The starting design was an antibody Fv for which no reliable placement was found on its target, glutamyl-tRNA synthetase from Actinomycetes (possibly just one domain of the enzyme). All structures and outcomes were computed rather than measured, so every gain, loss or tie in binding was a computational prediction.

Target: MLDAALAALTSVTDWTAPLIEAALKDALIEGLALKPRKAFSPIRVAATGTTVSPPLFESLELLGRDRSMQRLRAARQLVGHA

Starting Fv: VH: QVQLQESGAEVMKPGASVKISCKATGYTFTNSDMEWMKQRPGGGLEYIGEINVRKGETYYNEKFKGKATFTADTSSNTAYMQLSSLTSEDSAVYYCARDYRLDTYWGQGTTLTVSS VL: DIELTQSPATLSVTPGDSVSLSCRASQSVEWALHWYQQKSHEPPRLLIKYATNRESGIPSRFSGSGSGTDFTLSINSVETEDFGMYFCGQDFGIFQTFGGGTKLEIK

Predicted complex (target, then binder):
Amino acid sequence: MLDAALAALTSVTDWTAPLIEAALKDALIEGLALKPRKAFSPIRVAATGTTVSPPLFESLELLGRDRSMQRLRAARQLVGHA
Amino acid sequence: QVQLQESGAEVMKPGASVKISCKATGYTFTNSDMEWMKQRPGGGLEYIGEINVRKGETYYNEKFKGKATFTADTSSNTAYMQLSSLTSEDSAVYYCARDYRLDTYWGQGTTLTVSS
Amino acid sequence: DIELTQSPATLSVTPGDSVSLSCRASQSVEWALHWYQQKSHEPPRLLIKYATNRESGIPSRFSGSGSGTDFTLSINSVETEDFGMYFCGQDFGIFQTFGGGTKLEIK
Repeated sequence: MLDAALAALTSVTDWTAPLIEAALKDALIEGLALKPRKAFSPIRVAATGTTVSPPLFESLELLGRDRSMQRLRAARQLVGHA
Repeated sequence: QVQLQESGAEVMKPGASVKISCKATGYTFTNSDMEWMKQRPGGGLEYIGEINVRKGETYYNEKFKGKATFTADTSSNTAYMQLSSLTSEDSAVYYCARDYRLDTYWGQGTTLTVSS
Repeated sequence: DIELTQSPATLSVTPGDSVSLSCRASQSVEWALHWYQQKSHEPPRLLIKYATNRESGIPSRFSGSGSGTDFTLSINSVETEDFGMYFCGQDFGIFQTFGGGTKLEIK
């Protein structure tokens, strides 16, 4: 799941909340048929350190692409998921 | 056709345990998590939790930790929920549901009655 | 937990009437709010997903609106097969929760 999120976010051209949201919805909701809570909770914890949302996509925008991607990669390593 | 076939109605005494089965057909069983729901008389639906049937990983709503235990048998495409230490509060209809494109695929429900 | 409060508890109507059902969340669920119909002795059936998107096969007389904390299911010109229970459900939070339901019954 985090791998699919990382792949989708790599393709985002402008690092804005609407484009981040669209990329993640397309990859995780439509592509993997996940419920919103399953798609976004791991990303929320990785990016913000908490399970309390929102605004997830705005948080990713404010962090910037490099820091957001770094946090998601670090979370993937810690949980050991593919 | 996706079908989730649950085991039949159960009448149990307080303190007992029960195991409800959910047999899946019409899709690759290991491709979707299996969810469990409780519906008491009067209509309220509660999410109990779910199992990743491929990995066997389980996630429980805090309210049901210690009450419900999920397992799955990939050789028979069957998910199970065991309810322990039954009380009258456990009397309800229990549904399994496939976690795929939201909750569009549900079992027919298993009615559990716990009476002294 | 995110509480969903549905109102009214019961709507008594005649076929042909148009109705609106309300679901209010205790905190924002953004667009992750879904509507289900349940008839006697059947499991719930998904009607509207993501607040506004009608599920395949659902008649156009059903529509959903709202976002955040306030959501509405509308049924234009109720038909006899529409009587039953209606639930909202959210899957934004850590665990799914459902509203208590609205019973749509014949007058």

Numbering runs sequentially along each chain, with binder residues marked VH or VL.

## Design 1: CDR-H2

VH E57D left the modelled interaction essentially unchanged and was not kept. It shortened an acidic side chain, but the Fv had no dependable pose with either residue, so there were no contacts to interpret.

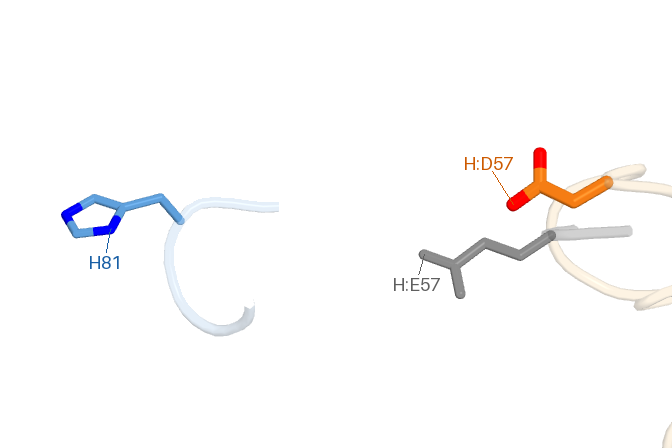
VH E57D near target H81, with the old side chain in gray, the new one in orange and target residues in blue. Each close-up shows one of several predicted models, with close polar atoms joined by dashes; only those that persist from model to model count as bonds in the text.

## Design 2: CDR-L3

VL D91E/F92L/F95Y was disfavored by the calculation relative to the start and was dropped. The placement remained uncertain, leaving no structural explanation and no way to separate the substitutions.

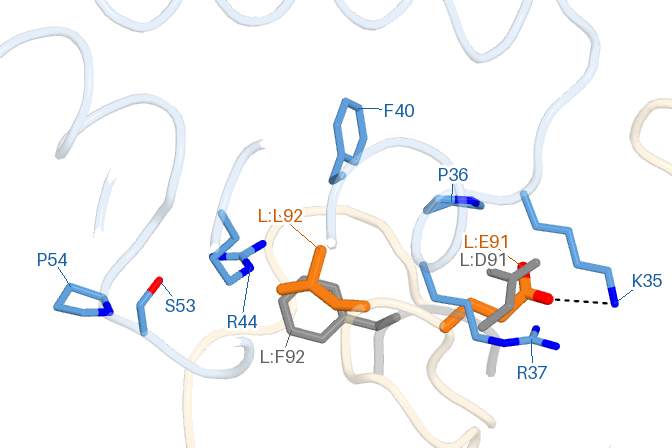
VL D91E/F92L with target residues including R37, F40 and R44.

## Design 3: CDR-H3, L2 and L3

With VH D99S and VL Y50F/I94F, the modelled interaction got stronger, making this the best design so far. A credible pose emerged: VH S99 hydrogen-bonded to target K35, VL F50 lay against target I29 and P36, and VL F94 rested on target S41 and T51. The phenyl rings plausibly supplied useful nonpolar surface, though no substitution could be credited alone.

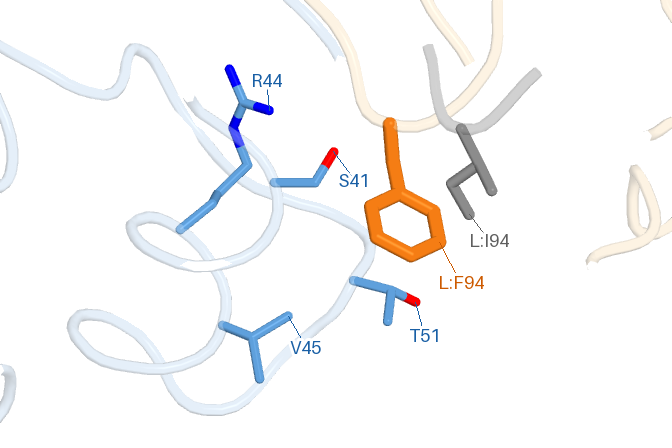
VL I94F with target S41, R44, V45 and T51.

## Design 4: CDR-H1, H3 and L3

The calculation favored VH M34I/L102N with VL F92M over design 3, and all were carried forward. VH L102 had leaned on the target's A33–K35 loop. The asparagine gave up contact with L34 but formed a main-chain hydrogen bond to the backbone of A33, which may have fixed CDR-H3 against that loop.

VL M92 lost the phenylalanine's contact with target F57 while keeping F40 and a backbone hydrogen bond to R44. VH 34 made no lasting contact as either residue, and VH S99 switched from target K35 to K38.

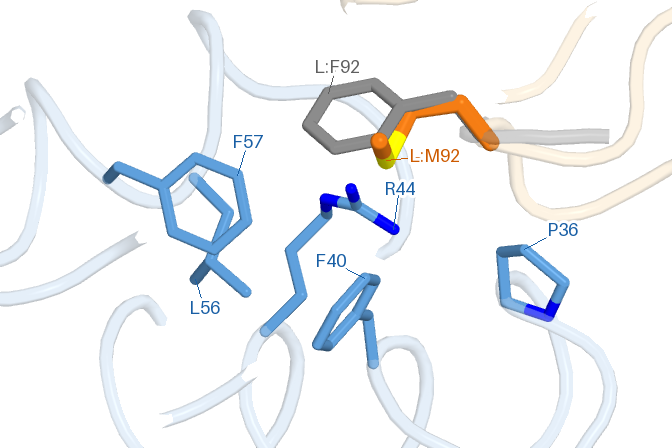
VL F92M with target residues including F40, R44 and F57.

## Design 5: CDR-H3

VH S99Y/R101S weakened the modelled interaction, so design 4 stayed in place. VH 99 exchanged its hydrogen bond to target K38 for packing on K35, and the short serine at VH 101 scarcely reached target A33. VH N102 lost its backbone bond to A33, while the VH E35 salt bridge moved from target R37 to K35. Together, the substitutions seemed to disturb how VH met this stretch.

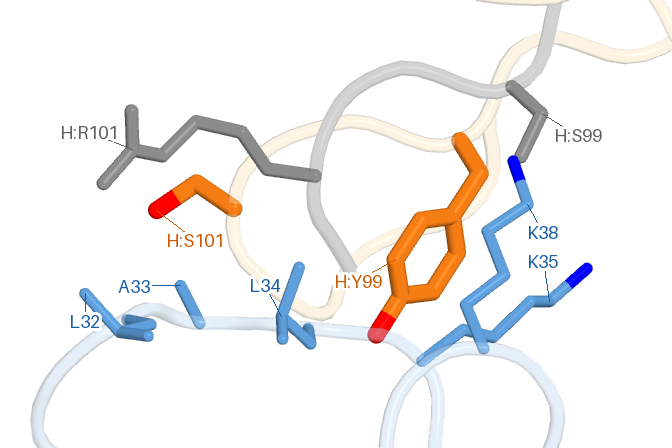
VH S99Y/R101S with target residues including A33, K35 and K38.

## Design 6: CDR-H1 and L2

VH D33I/E35D with VL F50S was strongly disfavored and was discarded. The Fv no longer settled into a reliable pose. In design 4, VH D33 and E35 had formed salt bridges with target K38 and R37, respectively, and VL F50 had covered target I29 and P36. Removing one charge, shortening the other and losing the ring probably undermined polar and nonpolar contacts together.

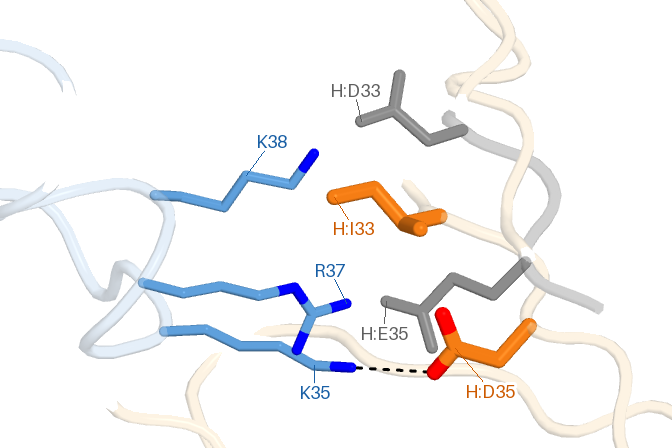
VH D33I/E35D with target K35, R37 and K38.

## Design 7: CDR-H1 and L1

The modelled interaction got weaker with VH D33W and VL Q27T, leaving design 4 ahead. Tryptophan could lie along target K38 but could not replace the aspartate's salt bridge. VH E35 and S99 gained bonds to target K35, while VH D103 lost one. VL Q27 had only grazed target S53, and the threonine made no persistent contact, so the missing charge was the likelier, though unproven, cause.

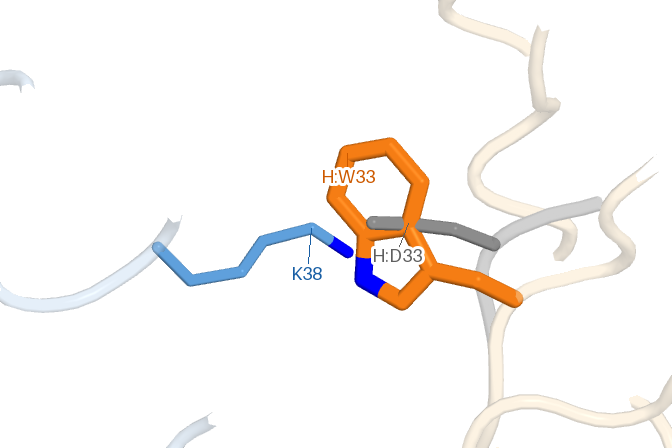
VH D33W with target K38.

## Design 8: CDR-L3

VL G93M was favored by the calculation and replaced design 4 as the best design so far. Glycine had only brushed target R37, S41 and R44, whereas methionine packed against R44. Its flexible, nonpolar side chain probably suited the aliphatic stem of that arginine. The neighboring VL F94 also rearranged, leaving target V45 and T51 to contact K38 and make a backbone hydrogen bond to R37, so some benefit may have been indirect.

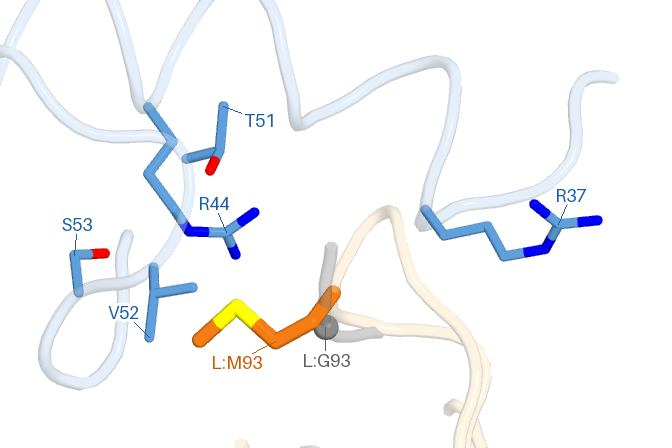
VL G93M with target residues including R37, R44 and V52.

## Design 9: CDR-L2

VL F50I made little difference to the modelled interaction, and design 8 was retained. Isoleucine kept the contact with target P36 but lost I29. An aromatic ring was apparently dispensable here when another hydrophobic group still met the proline.

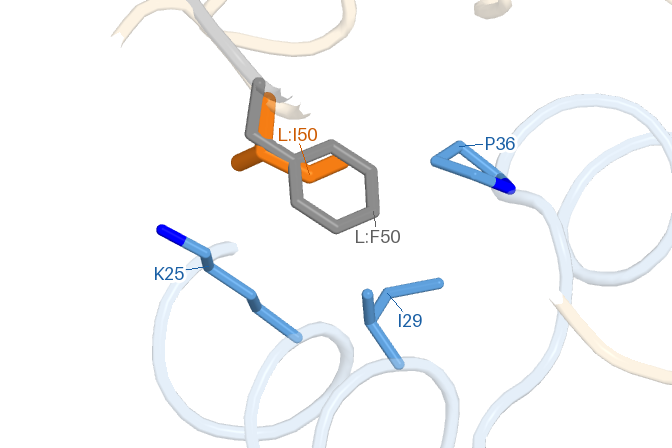
VL F50I with target K25, I29 and P36.

## Design 10: CDR-H1

On its own, VH E35D was disfavored against design 8 and was set aside. Glutamate had bridged target R37 and K38, while aspartate paired with K35 instead. VH E50 also picked up target K35, and the hydrogen bonds from VH S99 and the VH R101 backbone disappeared. Since the charge was unchanged, the likely problem was reach: one methylene less reorganized the polar network.

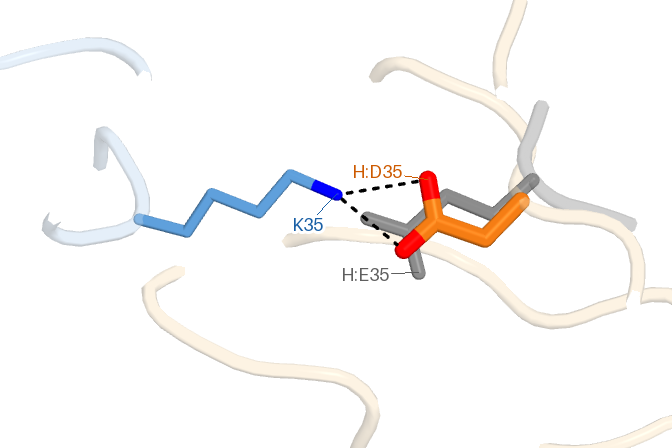
VH E35D with target K35, the old binder laid onto the new pose.

## Design 11: CDR-H3

VH Y100Q gave a weaker modelled interaction and was not adopted. Both residues made only glancing contact with target K35, so direct contacts did not explain the result. Elsewhere, VH E35 and S99 let go of target K38, and VH R101 lost its backbone bond to K35. The tyrosine may have supported the shape of CDR-H3.

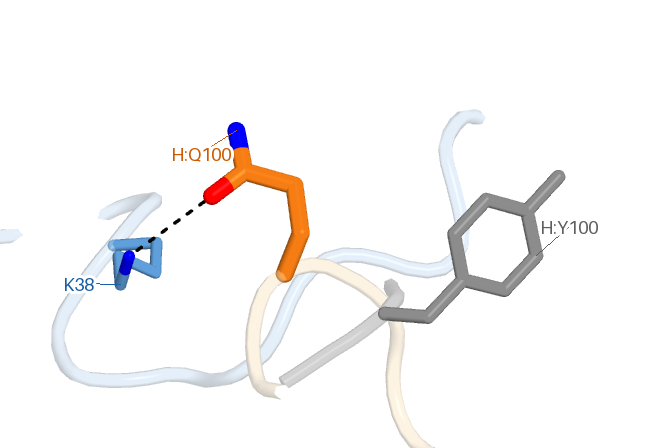
VH Y100Q with target K38.

## Design 12: CDR-H3 and L2

The calculation was about neutral toward VH S99D with VL F50Y, so design 8 stood. Both substitutions restored starting residues. VL Y50 covered target I29 and P36 as phenylalanine had. VH D99 replaced the serine's hydrogen bonds with salt bridges to target K35, R37 and K38, but VH E35 lost K38 and VH R101 lost its bond to K35.

The extra acid may simply have competed for partners already engaged. The result also hinted that VL I94F had mattered most in design 3, although the background had since changed.

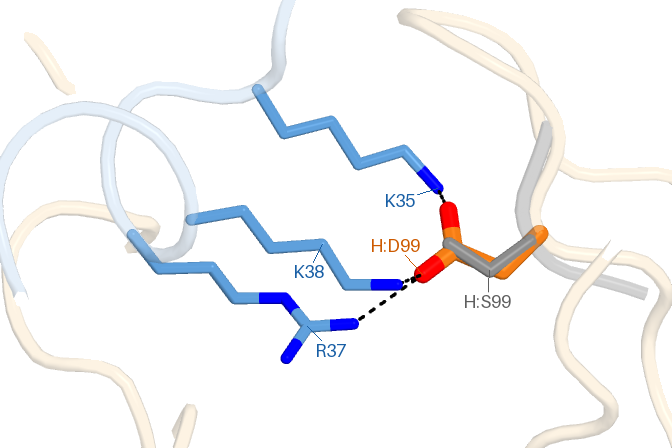
VH S99D with target K35, R37 and K38.

## Design 13: CDR-H1 and H3

With VH D33P/E35D/S99Y, the modelled interaction became much weaker than in design 8, and the set was rejected. No trustworthy pose remained. All these positions had bonded to the target's basic K35/R37/K38 cluster. Proline removed a charge, aspartate shortened another and tyrosine added bulk, though their separate costs could not be resolved.

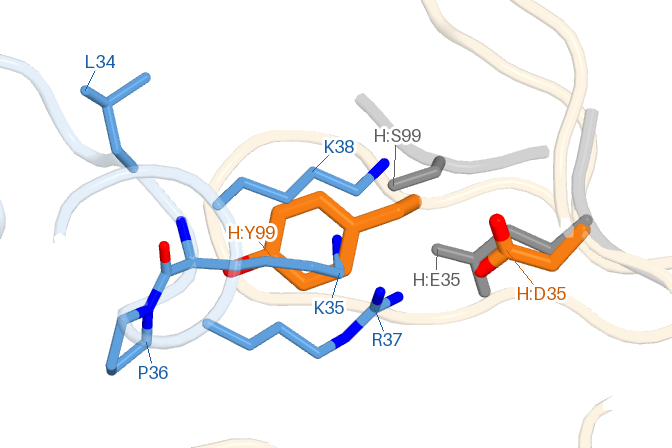
VH E35D/S99Y with target L34 through K38, the variant laid onto the earlier design's pose.

## Design 14: CDR-H3 and L1

VH R101K with VL E30S was favored over design 8 and became the best design so far. VL E30 had touched target F57 but also sat close to the like-charged target E21. Serine only skimmed both, removing that clash of charges. VH K101 still rested on target A33, without the arginine's backbone bond to K35.

VH S99 also lost its hydrogen bonds, and VH E35 its bridge to target K38. Given those losses, relief of repulsion was a plausible source of the gain, but neither substitution was tried alone.

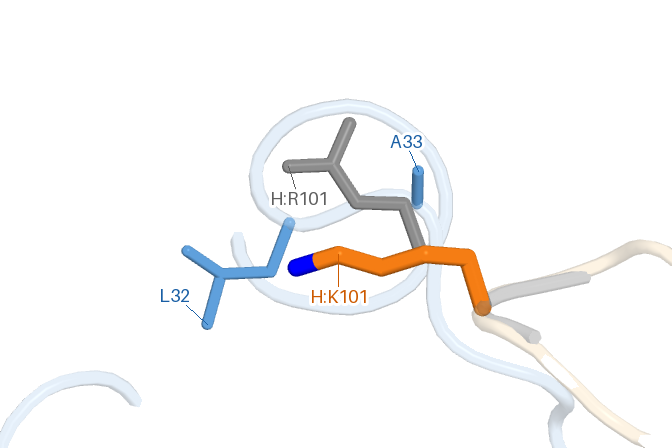
VH R101K with target L32 and A33.

## Design 15: CDR-H3

VH S99Y alone was heavily disfavored relative to design 14 and was not kept. Serine had made only light contact with target K35, R37 and K38, and tyrosine pressed against K35. VH E35 swung from target R37 to K35, VH Y47 lost its hydrogen bond to R37, and VH N102 lost its backbone bond to A33. As design 5 had suggested, this position seemed to lack room for a ring.

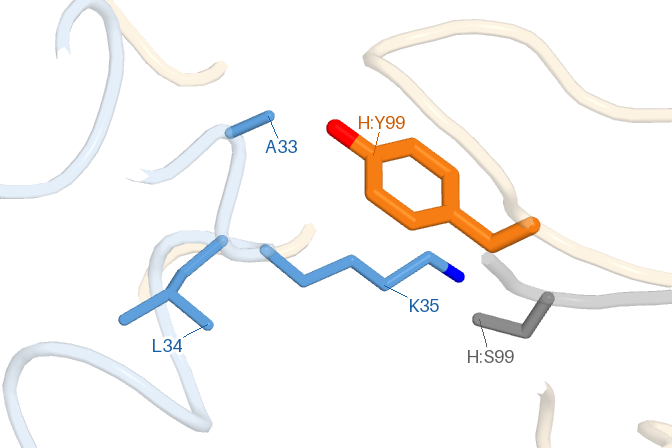
VH S99Y with target A33, L34 and K35, the old binder laid onto the new pose.

## What the predictions favor

Design 14 was the best overall, with a confidently modelled interface and far stronger predicted binding than the start. It carried VH M34I/D99S/R101K/L102N and VL E30S/Y50F/F92M/G93M/I94F.

Final Fv: VH: QVQLQESGAEVMKPGASVKISCKATGYTFTNSDIEWMKQRPGGGLEYIGEINVRKGETYYNEKFKGKATFTADTSSNTAYMQLSSLTSEDSAVYYCARSYKNDTYWGQGTTLTVSS VL: DIELTQSPATLSVTPGDSVSLSCRASQSVSWALHWYQQKSHEPPRLLIKFATNRESGIPSRFSGSGSGTDFTLSINSVETEDFGMYFCGQDMMFFQTFGGGTKLEIK

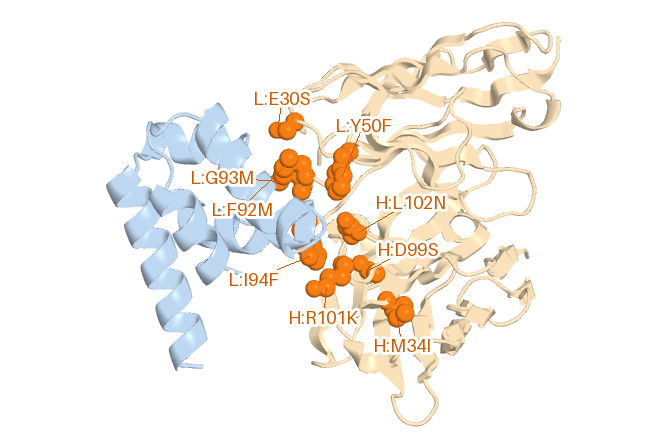
The whole final complex, with the target in pale blue, the binder in pale orange and side chains that differ from the start as orange spheres.

The predictions favor well-placed acids around target R37 and K38. VH D33 paired with K38, VH E35 with R37 and VH E50 with both, while VH Y47 hydrogen-bonded to R37. Beside them, CDR-H3 held the target's A33–K35 loop through backbone bonds from VH N102 and D103 and a hydrogen bond from VH T104. A small residue at VH 99, serine or aspartate, and tyrosine at VH 100 suited this arrangement.

On the VL side, the predictions favor mainly hydrophobic side chains. VL W31 covered target K25, I29, P36 and F40 and hydrogen-bonded to E21. VL 50 met target P36 and accepted phenylalanine, isoleucine or tyrosine. VL D91 anchored its backbone to target R37, while VL M92, M93 and F94 spread over target K38, F40, S41, R44, V52 and F57.

The single substitutions argue against tyrosine at VH 99, the shorter acid at VH 35, glutamine at VH 100 and glycine at VL 93. Less certainly, the combined ones suggest keeping the charge at VH 33 and avoiding an acid at VL 30, beside target E21.